A surface that mixes lysines with hydrophobic side chains poses a chemical problem: a binder must cover the greasy parts without stranding the charges. The largely helical site studied here, on the Mycoplasma transcription antitermination protein NusB, was such a surface, and the binder was an antibody Fv. Nothing was measured at the bench; every structure and outcome came from a prediction model.

Target: MDSIDKIKKTVNFSYDRMKQRMEYISILYQCELLEKDINIDKLFDDININENKVQTIEKLKFTLPKIKHLLKLATNDRQWEQIEPLIRAILIYGVFEMNFNEPALVINEMINITKIYSPGNAYKFVNGILDKFKR

Starting antibody: VH: QVQLVQSGSEVKKPGASVTVSCKASGYTFTDYLIHWVRQAPGQGLEWIGWITPFLGFTNYGQKFEDRVSMTRETSISTAYMELRSLRSDDTAVYYCLTTSLFDPSSDEYWGQGTLVTVSS VL: DIQMTQSPSTLSASVGDRVTITCRASQTIDTYLAWYQQKPGKAPNILIYKASSLANGVPARFSGGGSGTEFTLTISGLQPDDFATYYCQQDYGTTYTFGQGTKVEIK

The predicted pose of the binder on its target:
């Protein structure tokens, strides 16, 4: 049973990390879909909010315009506004997280998220764009 | 200790170009934005643009985008700003400075400034 | 571009005075505002970042306040070293915009 328990722990840890990433991506998705900025004050309405999440979202809000500028330059073959809002959110978050975690790990996680929520070949586009931001 | 050291002063004629260099030390050159800002004699500060050293991507002030080029040489931790088609009102002290991409912070560092004089 | 307007342009004061400099933004910039001090012949030095956070090594007599479109720099108990020019600067979005500056002169 140790093997099954280890598998369960690994699956739960991976799910928790993916859930955390999806929380940030969902905020960005709403901003891209509705053409609005991140609202920090509304975060305190969430019973599950904690100090680390607030700090992360504050950093994301500050850097969001700069990351979007860089992504517009990196997607010069294609108008930024023509990219689906969810894919834009995944790209924004991927560029953001690569400054705090290993780029290969982040890209792989963004590809996995893209496969779950946008079937087809969108993950190849995500991979190609994010690969330009590896340090 | 972060240090930005700029090239020496320049005297130029109208219509010429100038390139100012900014050599960085004491930090990881590719982790920060590098900005260029100028100050004409007796005037306020004017932002020219920024460059991302790791990508070489730039963002220029609208006033300058037709005349300015910002580049970098990462192997020697040096940023460059070229201003073309100089005119007398480009006479100013030109500064480079670093800022964080991700946080507002007090960890901003300024170069010593480079006087560029444009006269006939 | 976001326009930053400082007032006053020049301020005469004596050692020991409390002085306040105001900065207005043409649109909301949340708290993404910095204050700089510049002395003649020197590069500017940051005093305040994020509207109210004191930079390292800056004396406690300096304080910043405000959010959105209206911001203040206050110097409580002006010292001889404080006679300088002060600039506000926004870091909202992709560009940087400075106020026109406020010169604090000895009375």
């Amino acid at each position: 049973m140790d093997s099954i328990d280890k598998i369960k722990k690994t699956v739960n840890f991976s799910y928790d990390r993916m859930k955390q990433r999806m929380e940030y991506i969902s905020i960005l998705y709403q901003c891209e879909l509705l053409e609005k900025d991140i609202n920090i004050d509304k975060l305190f309405d969430d019973i599950n909010i904690n100090e680390n999440k607030v700090q992360t979202i504050e950093k994301l809000k500050f850097t969001l315009p700069k990351i979007k500028h860089l992504l517009k330059l990196a997607t010069n073959d294609r108008q930024w506004e023509q990219i689906e809002p969810l894919i834009r959110a995944i790209l924004i978050y991927g560029v953001f997280e690569m400054n705090f975690n290993e780029p290969a790990l982040v890209i792989n996680e963004m590809i996995n998220i893209t496969k779950i929520y946008s079937p087809g070949n969108a993950y190849k586009f995500v991979n190609g764009i994010l690969d330009k931001f590896k340090r | 200790q972060v240090q930005l050291v700029q090239s020496g002063s320049e005297v130029k004629k109208p219509g010429a170009s100038v390139t100012v260099s900014c050599k960085a030390s004491g930090y990881t050159f590719t982790d920060y934005l590098i900005h260029w800002v100028r100050q004409a004699p007796g005037q306020g500060l004017e932002w020219i643009g920024w460059i991302t050293p790791f990508l070489g991507f730039t963002n220029y002030g609208q006033k300058f985008e037709d005349r300015v080029s910002m580049t970098r040489e990462t192997s020697i931790s040096t940023a460059y700003m070229e201003l073309r088609s100089l005119r007398s009102d480009d006479t100013a002290v030109y500064y480079c400075l670093t800022t964080s991409l991700f946080d507002p912070s007090s960890d901003e560092y300024w170069g010593q400034g480079t006087l560029v004089t444009v006269s006939s | 571009d976001i326009q930053m307007t400082q007032s006053p342009s020049t301020l005469s004061a004596s050692v020991g005075d409390r002085v306040t400099i105001t900065c207005r933004a043409s649109q909301t910039i949340d708290t993404y505002l910095a204050w700089y001090q510049q002395k003649p012949g020197k590069a500017p030095n940051i005093l305040i970042y994020k509207a109210s956070s004191l930079a390292n090594g800056v004396p406690a007599r300096f304080s910043g306040g405000g959010s959105g479109t209206e911001f203040t720099l206050t110097i409580s108990g002006l010292q001889p070293d404080d006679f300088a020019t002060y600039y506000c600067q926004q870091d909202y979005g992709t560009t940087y915009t400075f106020g026109q500056g406020t010169k604090v002169e000895i009375k």

The prefixes H: and L: mark the antibody's heavy and light chains, each numbered sequentially. Unprefixed residues, such as H69 and L70, belong to the target. Each trial was built on and compared with the working design, the best one so far.

## Trial 1: H:L101A

In CDR-H3, H:L101 lay against K66 and made a backbone hydrogen bond to T63. For binding, H:L101A was predicted to be far inferior to the starting design. The variant could not be placed reliably. Alanine keeps the backbone groups, so the missing hydrophobic bulk was the likely cause.

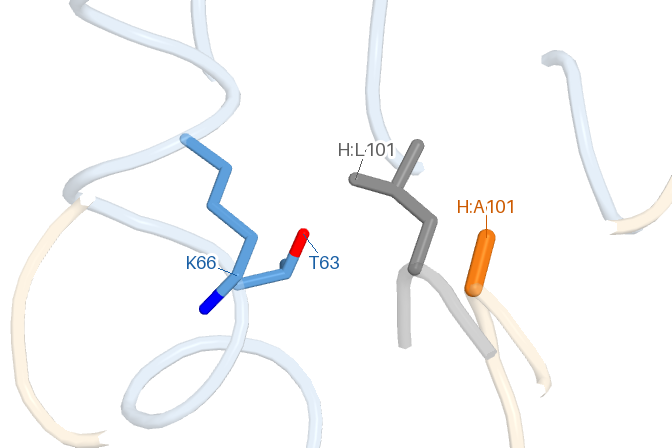
H:L101A on the earlier pose near T63 and K66, with the old side chain gray, the new one orange and target residues blue. Each close-up shows one of several predicted models, with close polar atoms joined by dashes; the description keeps to bonds found in a majority of the models.

## Trial 2: H:L55F

H:L55, in CDR-H2, touched only F133. H:L55F seemed to help predicted binding and entered the working design. The ring kept F133 and added L70, V95 and N99, probably filling a mostly hydrophobic patch that leucine left open. H:F57 also reached F133 and H:W50 reached K66, while H:F54 left R135 and H:D103 eased away from K59.

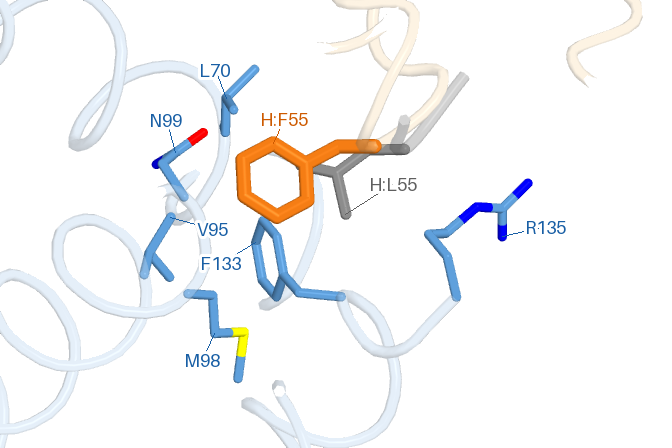
H:L55F near L70, V95, N99 and F133, with the old binder laid onto the new pose.

## Trial 3: H:L101Y

H:L101Y replaced the leucine that rested on T63 and K66. The computed call was that binding fell sharply. No dependable pose emerged, so the contacts offered no explanation; tyrosine's hydroxyl may have been costly to bury here.

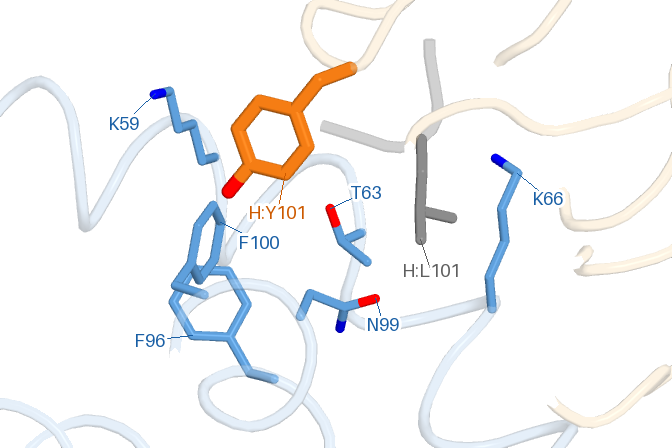
H:L101Y on the earlier pose near T63, K66, F96 and N99.

## Trial 4: H:W50F, H:F57W, H:D103R

In CDR-H2, H:W50 covered K66, H69 and L70, and H:F57 covered L70, L73 and F133; in CDR-H3, H:D103 grazed K59 and F62. With H:W50F, H:F57W and H:D103R, the binder was modelled as far inferior to the working design.

H:W57 kept its predecessor's partners and H:R103 only brushed F62, but H:F50 had no stable contact. The H:T58 backbone bond to H69 and the L:D91 salt bridge to K66 disappeared. The smaller ring at H:50 was a plausible culprit, though it was not isolated.

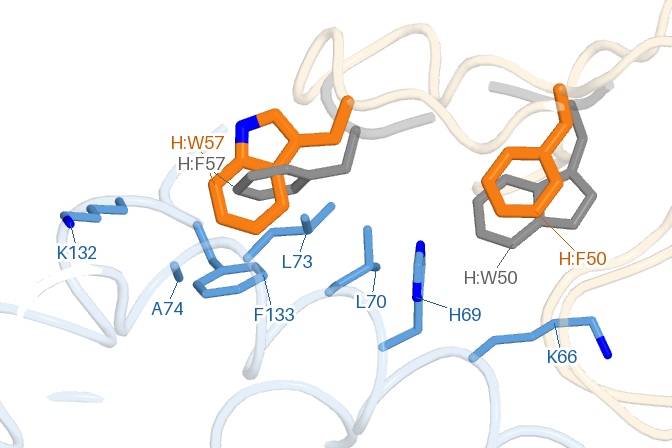
H:F57W and H:W50F near K66, H69, L70, L73 and F133.

## Trial 5: H:F57W, H:N59Y, L:T94I

H:F57W changed the ring on L70, L73 and F133, H:N59Y a CDR-H2 neighbor of H69, and L:T94I a CDR-L3 residue touching P65 and H69. Together they appeared to hurt predicted binding.

H:W57 added A74, while H:Y59 and L:I94 touched only H69. Despite gains at the edges, H:W50 and H:F55 both lost L70, and H:F55 lost V95. The added bulk may have nudged CDR-H2 off the hydrophobic patch.

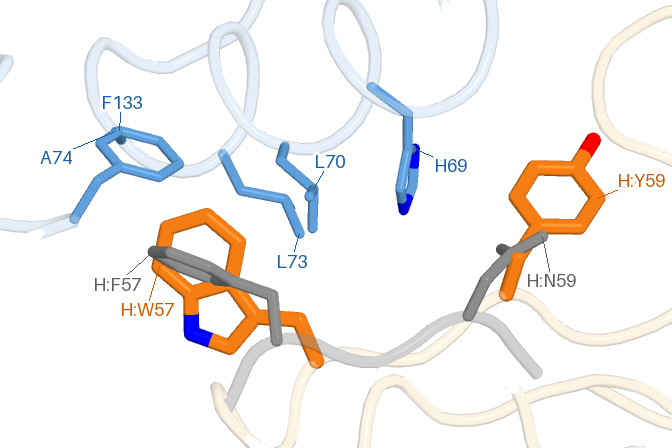
H:F57W and H:N59Y near H69, L70, L73, A74 and F133.

## Trial 6: H:F102W

H:F102, in CDR-H3, met K59, F96, N99 and F100. For H:F102W, the predicted verdict was weaker binding. Tryptophan traded K59 and F100 for T63 and I67, and H:F55 lost N99. The larger ring apparently had to sit differently, so new contacts cost existing ones.

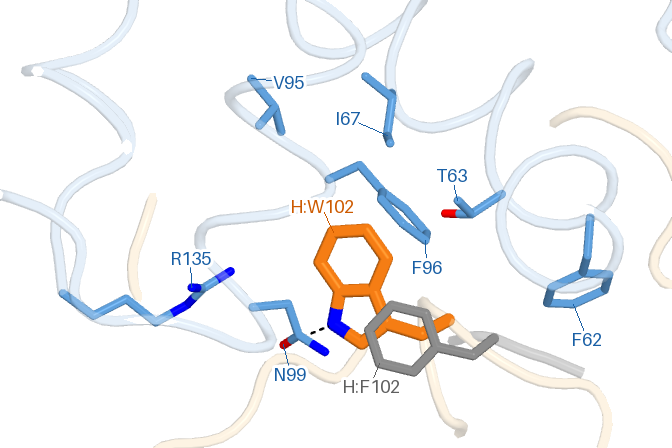
H:F102W near T63, I67, F96 and N99.

## Trial 7: H:T58V, H:S100R, L:G93L

H:T58 in CDR-H2 and L:G93 in CDR-L3 made backbone hydrogen bonds to H69 and K66, respectively, while H:S100 in CDR-H3 skimmed F62. H:T58V, H:S100R and L:G93L together were expected to leave a far poorer binder. No trustworthy pose was found. Replacing glycine might have strained the loop, or lysines might have repelled the arginine, but the effects could not be separated.

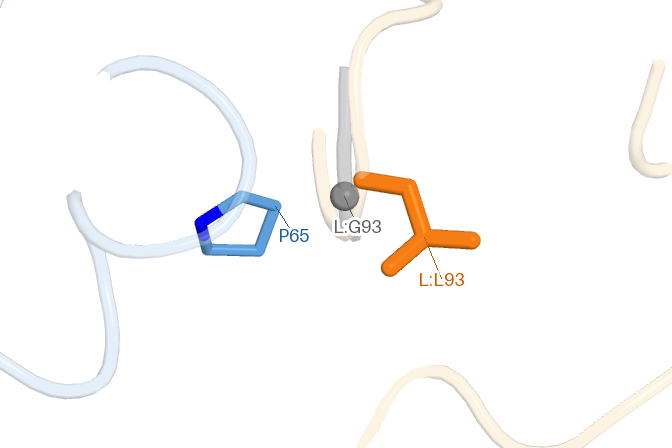
L:G93L near P65.

## Trial 8: H:L101F

H:L101F put a phenyl ring in place of the leucine lying on T63 and K66. It seemed to improve modelled binding and was carried forward. The ring kept both partners and reached I67, though the backbone bond to T63 was gone. Alongside the alanine and tyrosine results, this suggested a space suited to a large side chain without a polar tip.

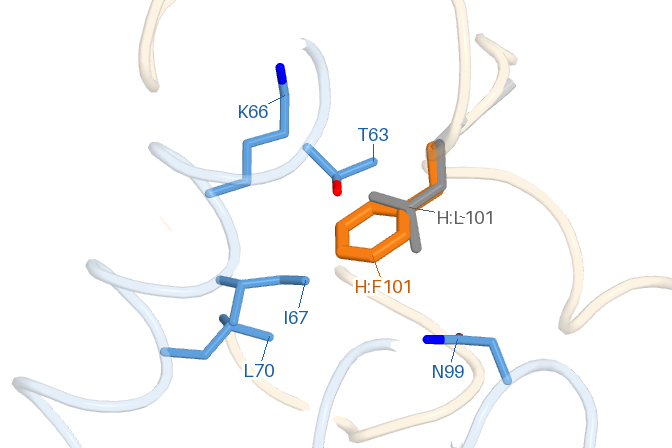
H:L101F near T63, K66, I67, L70 and N99.

## Trial 9: L:T94D

L:T94 touched P65 and H69. With L:T94D, computed binding was essentially flat, and threonine stayed. Aspartate kept H69, lost P65 and formed no salt bridge with K66. Elsewhere, L:Y32 met K61 and L:Y92 hydrogen-bonded to D37, perhaps offsetting the loss.

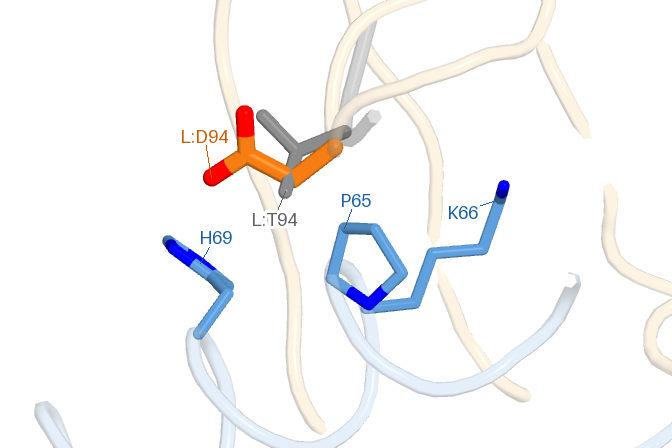
L:T94D near P65, K66 and H69.

## Trial 10: H:F55A, H:F101Y, H:P104D

H:F55 contacted L70, V95, M98, N99 and F133; H:F101 contacted T63, K66 and I67; and H:P104, in CDR-H3, leaned on F62. H:F55A, H:F101Y and H:P104D were predicted to bind far worse than the working design. The complex had no reliable pose. Each mutation removed nonpolar surface or added polarity against it, so all may have contributed.

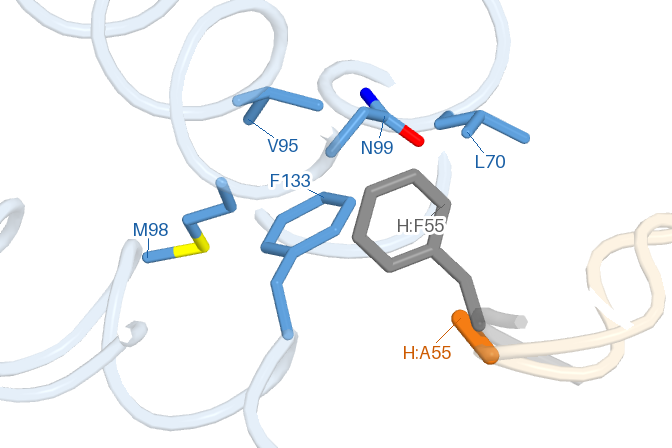
H:F55A on the earlier pose near L70, V95, M98, N99 and F133.

## Trial 11: H:W50T

H:W50T replaced the indole spanning K66, H69 and L70. It appeared to damage predicted binding badly. Threonine made no lasting contact, and H:T58 lost its bond to H69, H:F54 lost M98 and L:T94 lost P65. Tryptophan probably both covered the helix and held its neighbors in position.

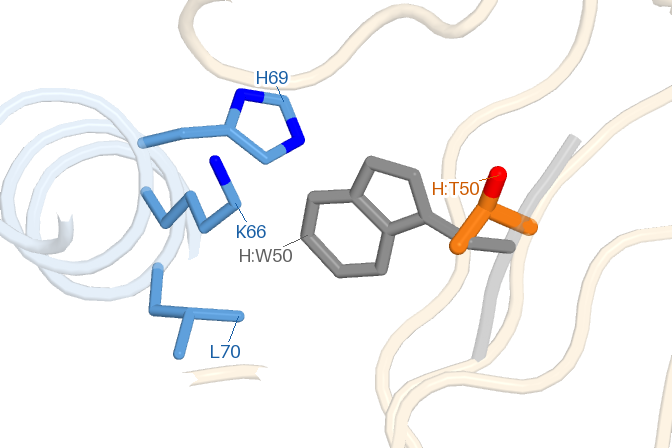
H:W50T near K66, H69 and L70.

## Trial 12: H:F102L, H:D103E, L:D91I

H:F102 met K59, F96, N99 and F100, and H:D103 grazed K59 and F62. L:D91, in CDR-L3, touched F62 and formed a salt bridge with K66. For H:F102L, H:D103E and L:D91I, the computed call was stronger binding, and all three joined the working design.

H:L102 gave up F96, H:E103 stayed marginal, and L:I91 kept F62 without the salt bridge. L:Y96 now lay against K66 and hydrogen-bonded to it, while H:F101 took up N99 as H:F55 released it. A neutral partner could apparently satisfy the lysine, although no single mutation could be credited.

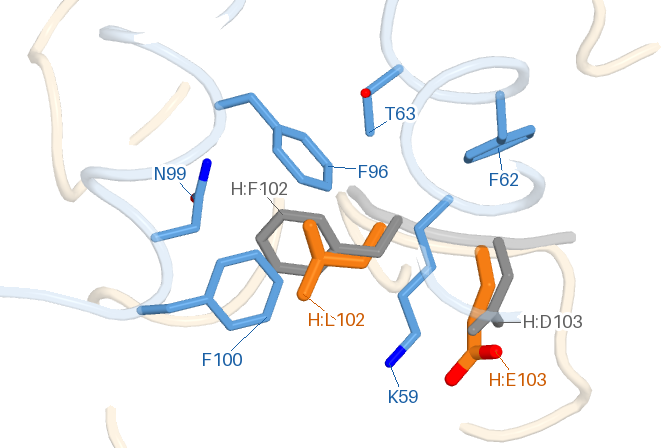
H:F102L and H:D103E near K59, F62, F96, N99 and F100.

## Trial 13: H:W50E, H:F55L, L:Y92Q

H:W50 spanned K66, H69 and L70; H:F55 covered L70, V95, M98 and F133; and L:Y92, in CDR-L3, brushed D37. H:W50E, H:F55L and L:Y92Q produced a binder modelled as inferior to the working design.

H:E50 formed a salt bridge with K66, but H:L55 retained only F133, L:Q92 had no regular partner, and H:T58 lost its bond to H69. The ion pair probably could not repay the lost aromatic surface.

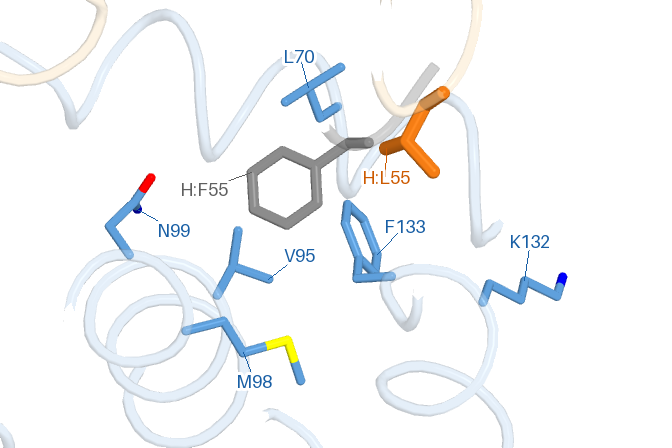
H:F55L near L70, V95, M98 and F133.

## Trial 14: L:D30Y, L:Y32P, L:Y92F

In CDR-L1, L:D30 paired with K61 despite the like-charged D37 nearby, and L:Y32 rested on F62; L:Y92 brushed D37. L:D30Y, L:Y32P and L:Y92F seemed to weaken predicted binding greatly. Proline still touched F62, but neither new ring engaged the target, and H:L102 lost K59. The missing salt bridge or a loop distorted by proline could have been responsible.

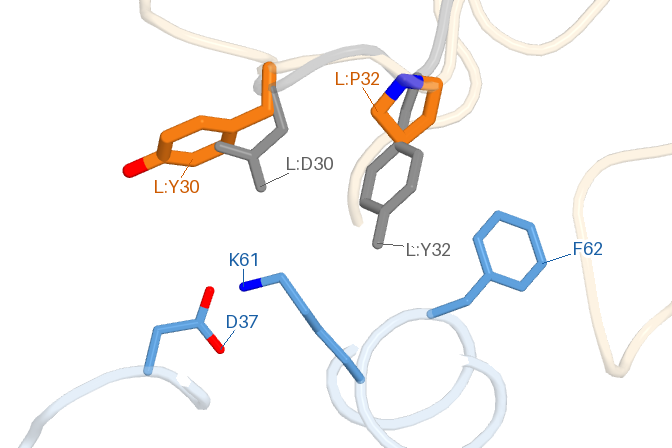
L:Y32P and L:D30Y near D37, K61 and F62.

## Trial 15: H:F57Y

H:F57Y added a hydroxyl to the ring lying on L70, L73 and F133. Predicted binding came out level, so phenylalanine remained. The partners were unchanged, suggesting that this hydroxyl, unlike one at H:101, could point toward solvent.

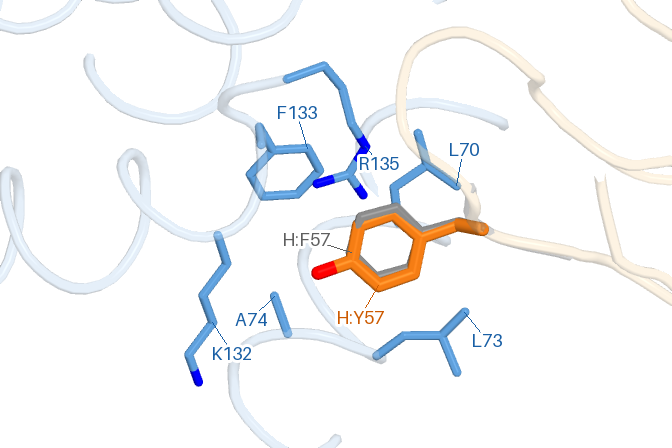
H:F57Y near L70, L73 and F133.

## Trial 16: L:D30E

L:D30E lengthened the acid that paired with K61 near D37. The binder was computed to be on par with the working design, and aspartate stayed. Glutamate preserved both the salt bridge and the like-charge approach, which probably explained the tie.

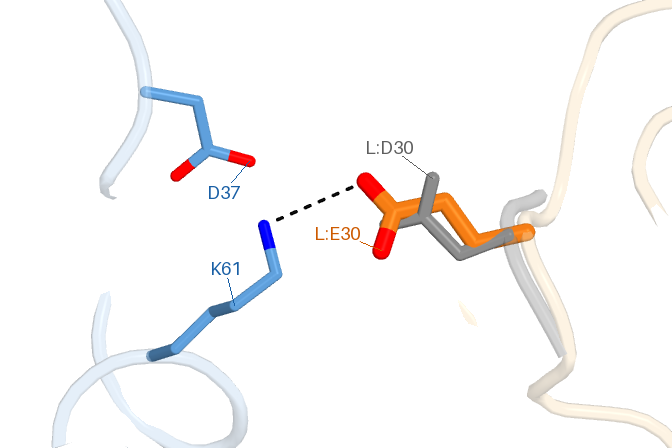
L:D30E near D37 and K61.

## Trial 17: L:T31S

L:T31, in CDR-L1, had no consistent target contact. L:T31S appeared not to matter for predicted binding and was not kept. Serine also stayed clear of the target, so the lost methyl presumably had little role.

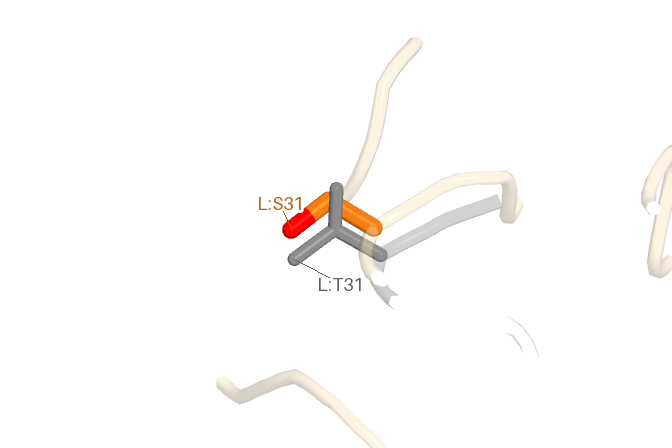
L:T31S, with no target residue close enough to be drawn.

## The resulting design

The best design came from trial 12 and carried H:L55F, H:L101F, H:F102L, H:D103E and L:D91I. It was predicted to bind far better than the starting antibody, with a confidently modelled interface.

Final antibody: VH: QVQLVQSGSEVKKPGASVTVSCKASGYTFTDYLIHWVRQAPGQGLEWIGWITPFFGFTNYGQKFEDRVSMTRETSISTAYMELRSLRSDDTAVYYCLTTSFLEPSSDEYWGQGTLVTVSS VL: DIQMTQSPSTLSASVGDRVTITCRASQTIDTYLAWYQQKPGKAPNILIYKASSLANGVPARFSGGGSGTEFTLTISGLQPDDFATYYCQQIYGTTYTFGQGTKVEIK

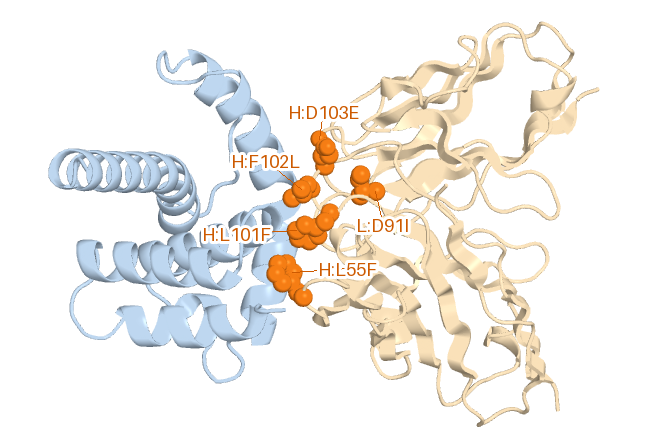
The final complex, with the target pale blue, the binder pale orange and side chains that differ from the start as orange spheres.

The predictions favored an aromatic core: tryptophan at H:50 across K66, H69 and L70, phenylalanine at H:55 over L70, V95, M98 and F133, and phenylalanine at H:101 against T63, K66, I67 and N99. Either phenylalanine or tyrosine suited H:57. Leucine at H:102 and isoleucine at L:91, beside F100 and F62 respectively, were favored only as part of a combination.

Polar contacts framed this core. The H:T58 backbone bonded to H69, the L:G93 backbone and L:Y96 bonded to K66, and either acid at L:30 paired with K61.

The predictions argued against shrinking H:50 or H:55, placing alanine or tyrosine at H:101, enlarging H:102 to tryptophan, and adding bulk at several positions around H69 at once. Above all, they favored close nonpolar coverage around K66 over a salt bridge to it.